The target is a DUF6894 domain-containing protein from Bradyrhizobium.

Target sequence: MPFYHFDLTNSETLAGERYVELPGDVEAMDSADVIARQLIMDHPELRHQDYAVLVTNEEGDEICRVPLDLLH

Starting nanobody, numbered sequentially along the chain: EVQLLESGGGEVQPGGSLRLSCAASGFTVSRVLMSWYRQAPGKQREWVSTILSDGSTFYAESVKGRFTISRDNAKNTLYLQMSSLRAEDTAVYYCAALLLVGSSSSGVALEPQNYWGQGTLVTVKP

A model of the two together, with the target as the first chain:
């Protein structure tokens, strides 16, 4: 299974020092949505700061970018 | 194993100061979003402060100018410096981290997991 890294943009790392093994890009994108919702619910101080959850693969390719301010 | 261990609570006079510590293990404090929360008796847990890995800090309005969040990367420890303490600051203080927990099972999405310490009691005397 491929590996993915999850970051909060503006230099924050969400996965710590590890890559996460997931079945594929769809599952990584779904995880990014779940993480972004949790972040904005738990940390409303991040609203309007242009943060997003960024997912990259092992090759450094951007898989998706989920802005925190566009979630409900 | 992820652990968060708070310390430094105690009794203090109004206007006094305390520094709370949160020793972390199982992850690197400087690489994750870290926060302080507090819960007074009979009240809901409330957010106090957040520090991001890039050093950005955020504070609840009720503590701005009085509390300072910081960390010591060599000790893997989060701090809350509390000054000008008031009776309203009496609470159990918790440090918290949001970490990602993956499953190797097919079709299981990565889930965020909140990790909390045990809390440390701060009592500001009337």

All structures and outcomes here are computed by a prediction model, not measured, and real binding may differ.

## Candidate 1

Ser53Asn+Asn114Leu replaces two hydrogen-bonding binder residues: Ser53 in CDR2 engages target Glu12 and the Ser11 backbone, and Asn114 in CDR3 engages Asp42. The pair is predicted to diminish binding relative to the start. The complex cannot be modelled reliably, so loss of these bonds is only a possible cause.

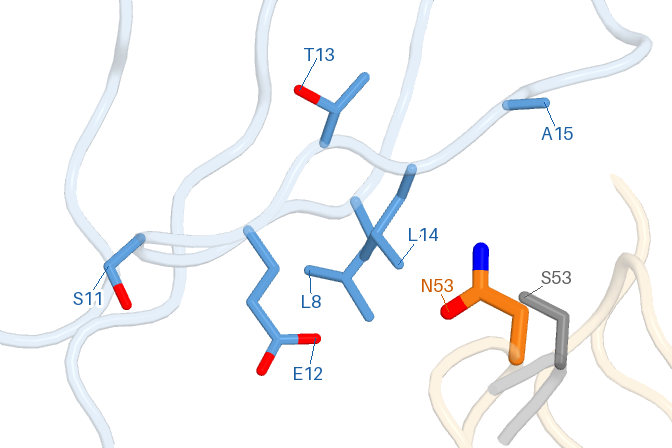
Ser53Asn, with the old side chain gray, the new one orange and target residues, including Ser11 and Glu12, blue. These views use one predicted model apiece and draw its polar contacts as dashes; a bond that most other predictions lack is treated as absent in the text.

## Candidate 2

In CDR2, Asp54Leu+Phe58Trp changes an aspartate that grazes target Asn10, Glu12 and Tyr51, and a ring resting against Glu45, Leu46 and Gln49. Predicted affinity is essentially unchanged. Trp58 also reaches Tyr51, but Leu54 finds no stable partner, and contacts lost with Glu12 and Glu17 may offset the extra packing.

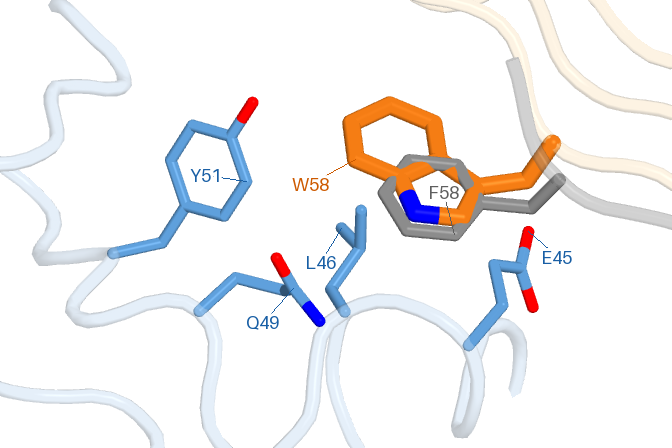
Phe58Trp beside target Glu45, Leu46, Gln49 and Tyr51.

## Candidate 3

Phe58Leu+Leu110Pro alters the same ring and a CDR3 leucine that contacts target Phe6 and Val20, with a backbone hydrogen bond to Ser31. The candidate scores level with the running best. In a shifted pose, Leu58 retains only Gln49, while Pro110 loses the hydrogen bond and adds Ile35. New packing by binder Leu33 and Leu98 may compensate.

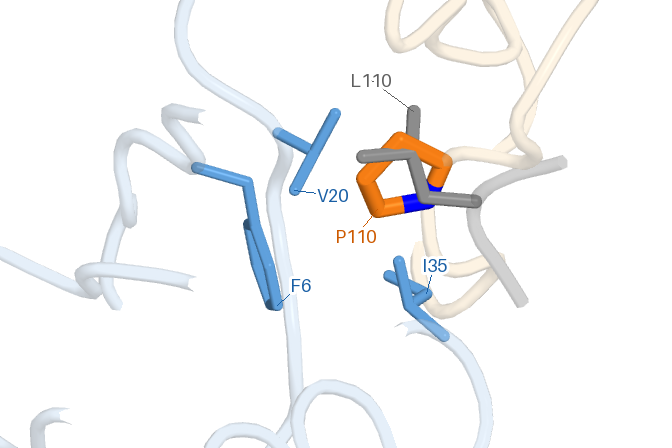
Leu110Pro near target Phe6, Val20 and Ile35, with the old binder overlaid on the new pose.

## Candidate 4

Leu33Gln+Asp54Ser replaces the lightly engaged Asp54 and a CDR1 leucine that lies against target His43 and makes a backbone hydrogen bond to Glu12. The result is a poorer predicted binder. Its placement is uncertain, though polar glutamine may suit His43 less well than leucine.

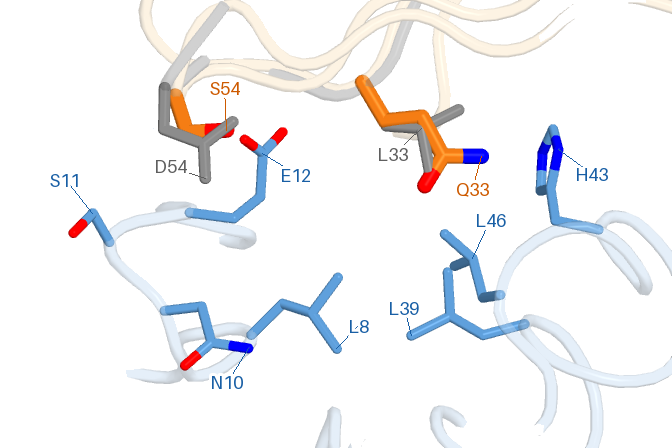
Leu33Gln+Asp54Ser on the earlier pose, near target Asn10, Glu12 and His43.

## Candidate 5

Leu52Ile moves the branch point of a CDR2 side chain nestled among target Glu12, Leu46 and Tyr51. Predicted binding holds steady. Ile52 contacts Leu8 and Tyr51, and binder Leu33 and Ser53 lose their hydrogen bonds to Glu12, suggesting that those bonds are dispensable.

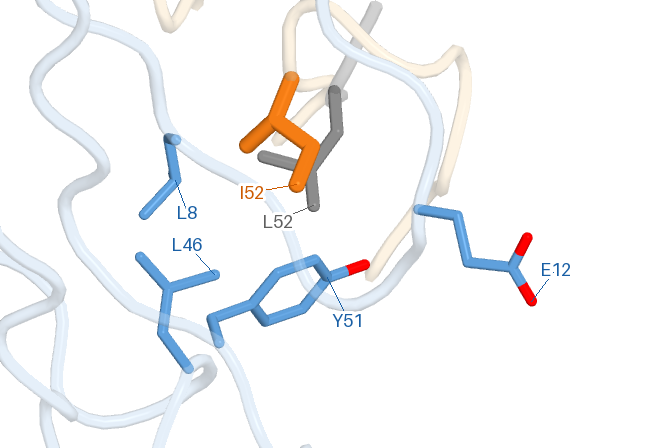
Leu52Ile among target Leu8, Glu12, Leu46 and Tyr51.

## Candidate 6

Ser53Lys+Phe58Asn exchanges the serine bonded to target Ser11 and Glu12 and the ring covering Glu45, Leu46 and Gln49. Predicted affinity falls. No dependable pose emerges; crowding by lysine and loss of aromatic packing are both plausible causes.

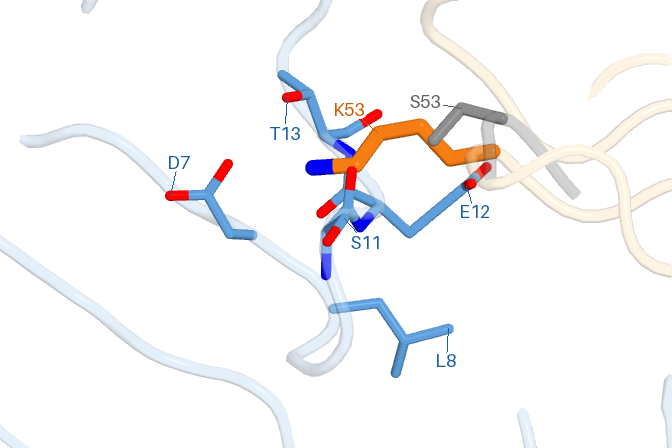
Ser53Lys on the earlier pose, near target Ser11 and Glu12.

## Candidate 7

Leu100Tyr enlarges a CDR3 residue that contacts target Phe6, Leu14, Ala15 and Ile35. The candidate is predicted to bind about as well as the running best. Tyr100 keeps only Leu14 and Ile35, and binder Leu98 and Pro112 lose some packing, so the contacts do not explain the tie.

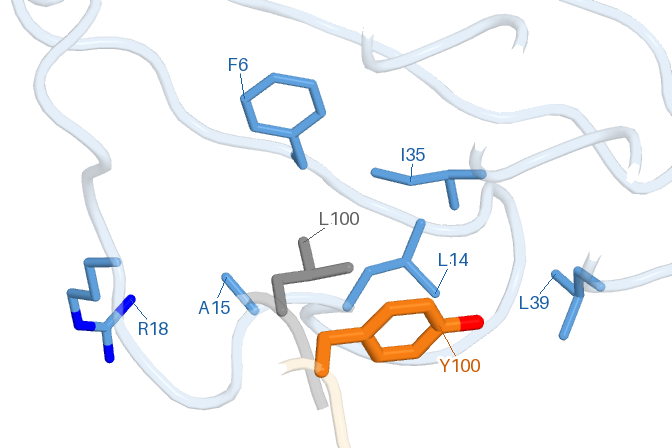
Leu100Tyr with target Phe6, Leu14, Ala15 and Ile35.

## Candidate 8

Phe58Thr+Ala109Leu removes the ring from target Glu45, Leu46 and Gln49 and enlarges a CDR3 alanine that skims Ser31. It scores below the running best. Without a trustworthy model of the complex, neither substitution can be singled out.

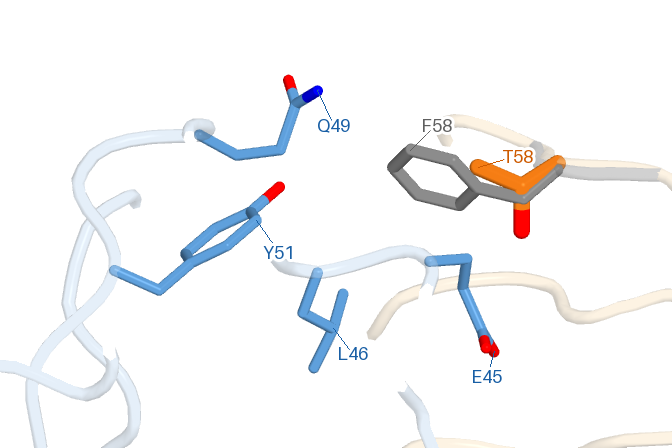
Phe58Thr on the earlier pose, near target Glu45, Leu46 and Gln49.

## Candidate 9

Asp54Phe+Ser104Trp puts aromatic groups at two marginal contacts, Asp54 near target Asn10, Glu12 and Tyr51, and CDR3 Ser104 near Met1. This candidate is predicted to bind worse, leaving the start as the running best. Its pose is unresolved, and the cause is unclear.

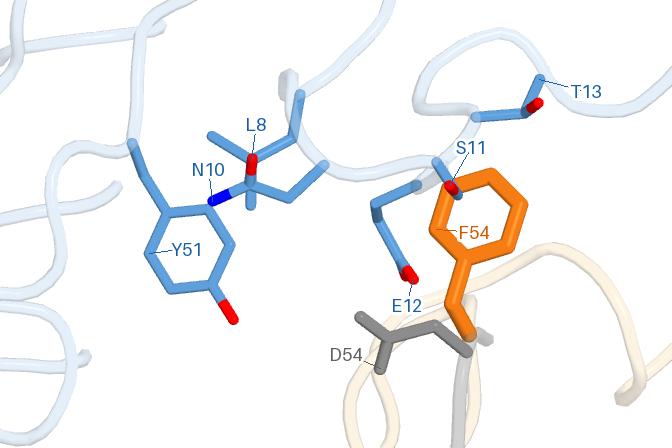
Asp54Phe on the earlier pose, near target Asn10, Glu12 and Tyr51.

## Candidate 10

Ala109Arg lengthens the CDR3 residue that just reaches target Ser31. It is predicted to boost binding and is carried forward. Arg109 forms a salt bridge with Asp30 and lies along Ser31 and Val34 in a target helix. Charge pairing and added packing probably outweigh the hydrogen bonds lost elsewhere, to Glu12 and Asp42.

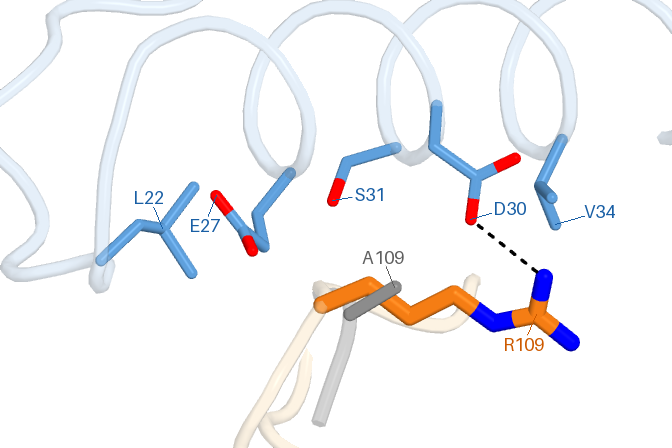
Ala109Arg beside target Asp30, Ser31 and Val34.

## Candidate 11

Arg31Tyr replaces a CDR1 arginine that leans on target Glu17 and forms a salt bridge with it. Predicted affinity falls sharply. The binder can no longer be placed with confidence, plausibly because neutral tyrosine cannot preserve the charge pair.

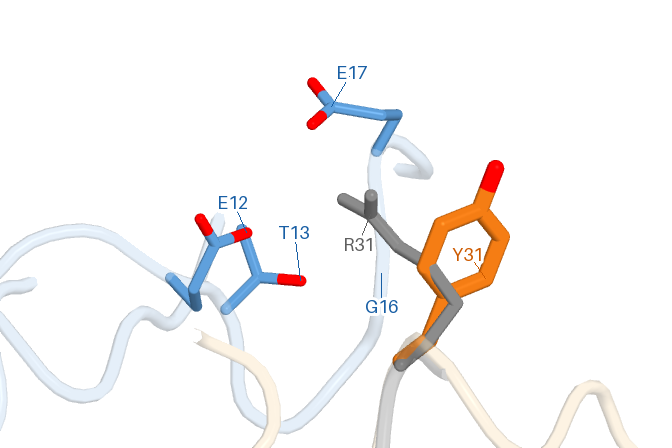
Arg31Tyr on the earlier pose, near target Gly16 and Glu17.

## Candidate 12

Ser56Asn+Leu100Trp changes a CDR2 serine hydrogen-bonded to target Tyr51 and the leucine against Phe6, Leu14, Ala15 and Ile35. This better predicted binder becomes the running best. Asn56 keeps the Tyr51 bond, while Trp100 spans Phe6, Asp7, Leu8 and Ile35 and makes a backbone hydrogen bond to Arg18. Binder Asp54 and Leu110 also gain packing. The broad indole may fit well between strand and helix, although its contribution is not isolated.

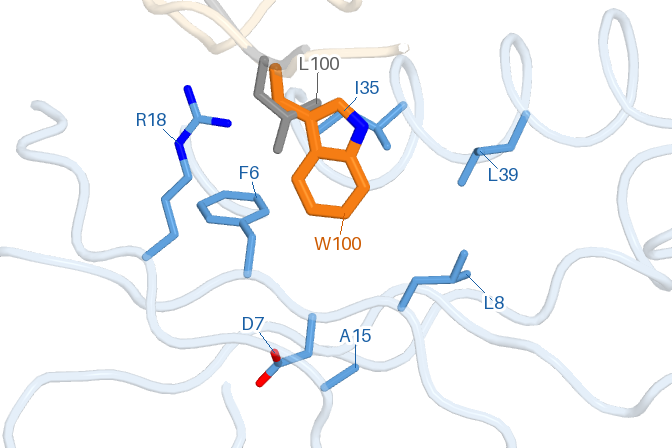
Leu100Trp among target Phe6, Asp7, Leu8, Arg18 and Ile35.

## Candidate 13

Within CDR3, Gly102Leu+Asn114Lys replaces a glycine with no persistent contact and the asparagine bonded to target Asp42. Predicted affinity rises, and both substitutions are kept. Leu102 meets Val20, Lys114 hydrogen-bonds to His43, and binder Val108 and Leu110 gain contacts with Pro23 and Arg18, respectively. Wider nonpolar coverage, the new bond or both may be responsible.

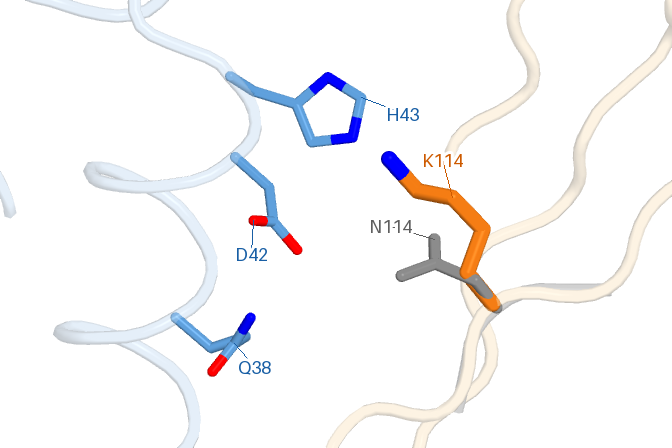
Asn114Lys beside target Gln38, Asp42 and His43.

## Candidate 14

Val32Arg+Arg109His alters a CDR1 valine that brushes target Glu17 and the arginine lying along Asp30, Ser31 and Val34. The pair is predicted to diminish binding. Arg32 finds no lasting partner, His109 scarcely reaches Leu22 and Ser31, and binder Asp54, Trp100 and Leu102 lose contacts. Poorer coverage of the helix may contribute.

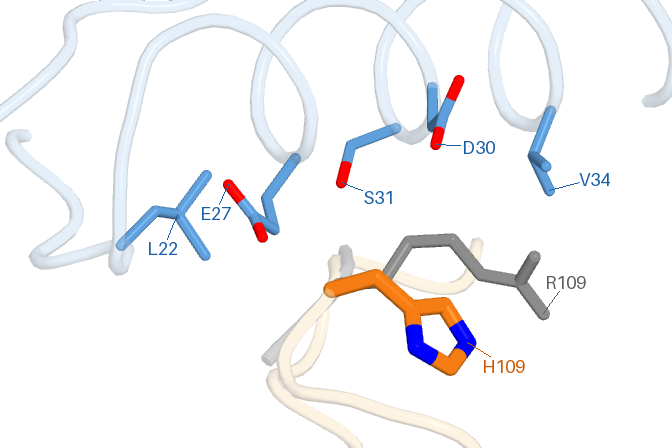
Arg109His near target Leu22, Asp30, Ser31 and Val34.

## Candidate 15

Asp54Met+Lys114Gln replaces the aspartate, now hydrogen-bonded to target Thr13 and Tyr51, and the lysine bonded to His43. The candidate scores below the running best. Met54 rests against Leu14 and Ala15 and Gln114 only grazes His43, suggesting that the new packing does not repay the lost bonds.

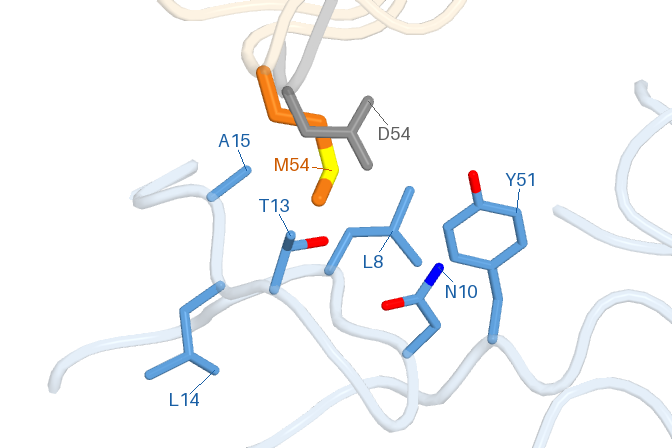
Asp54Met near target Thr13, Leu14, Ala15 and Tyr51.

## Candidate 16

Asn56Arg puts a long, charged side chain at the CDR2 position bonded to target Tyr51. It is predicted to bind far worse. The binder adopts a different pose in which Arg56 has no stable contact. Since serine and asparagine both make the bond, the site probably suits short polar residues.

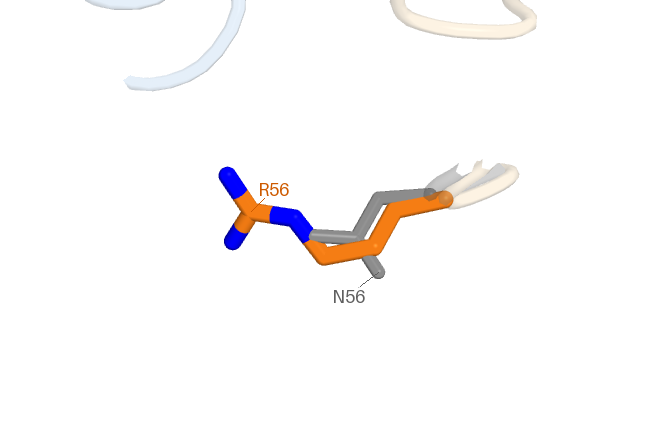
Asn56Arg, with the old binder overlaid on the new pose and no target residue close enough to draw.

## Candidate 17

Leu102Pro+Lys114Asn changes the leucine against target Val20 and returns the lysine bonded to His43 to asparagine. Predicted affinity falls. The binder docks differently, with Pro102 disengaged and Asn114 bonded to the target Tyr19 backbone. Proline may distort CDR3, but the two effects cannot be separated.

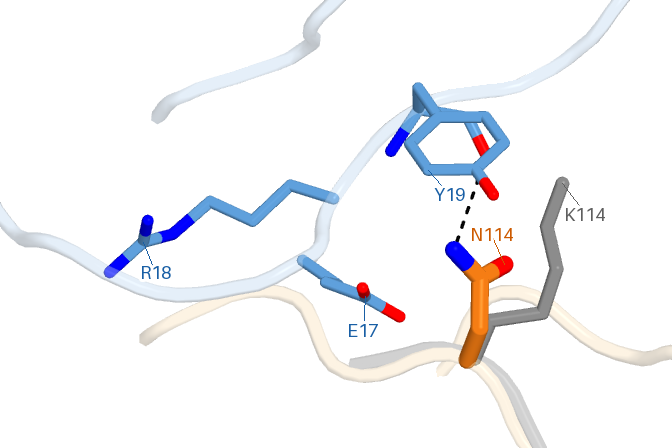
Lys114Asn near target Glu17, Arg18 and Tyr19, with the old binder overlaid on the new pose.

## Final design

Candidate 13 is the best overall, carrying Ser56Asn+Leu100Trp+Gly102Leu+Ala109Arg+Asn114Lys. It is predicted to bind far better than the start, with moderate confidence in the modelled interface.

Final sequence: EVQLLESGGGEVQPGGSLRLSCAASGFTVSRVLMSWYRQAPGKQREWVSTILSDGNTFYAESVKGRFTISRDNAKNTLYLQMSSLRAEDTAVYYCAALLWVLSSSSGVRLEPQKYWGQGTLVTVKP

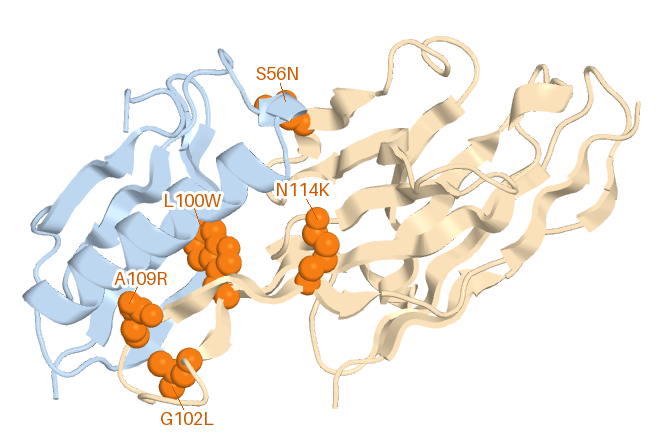
The final complex, with the target pale blue, the binder pale orange and side chains that differ from the start as orange spheres.

The predictions favor a CDR3 that covers target Phe6, Leu8, Val20, Ile35 and Leu39 with nonpolar side chains, here Leu98, Trp100, Leu102, Leu110 and Pro112. Long basic residues flank this patch, with binder Arg109 beside Asp30 and Lys114 beside His43. Of the retained substitutions, only Ala109Arg shows its benefit alone.

In CDR2, the models favor short polar residues at 54 and 56 for hydrogen bonds to target Thr13 and Tyr51, and hydrophobic residues at 52 and 58 near Leu46, with some latitude in shape. Binder Leu33 covers His43 and Ser53 bonds to Glu17, while framework Trp47 and Thr50, never varied, hold Glu45.

The clearest substitutions to avoid are Asn56Arg and Arg31Tyr, although binder Arg31 is not among the final contacts. Paired substitutions argue more tentatively against small polar residues at 58, larger residues at 53, leucine or histidine at 109, and proline at 102.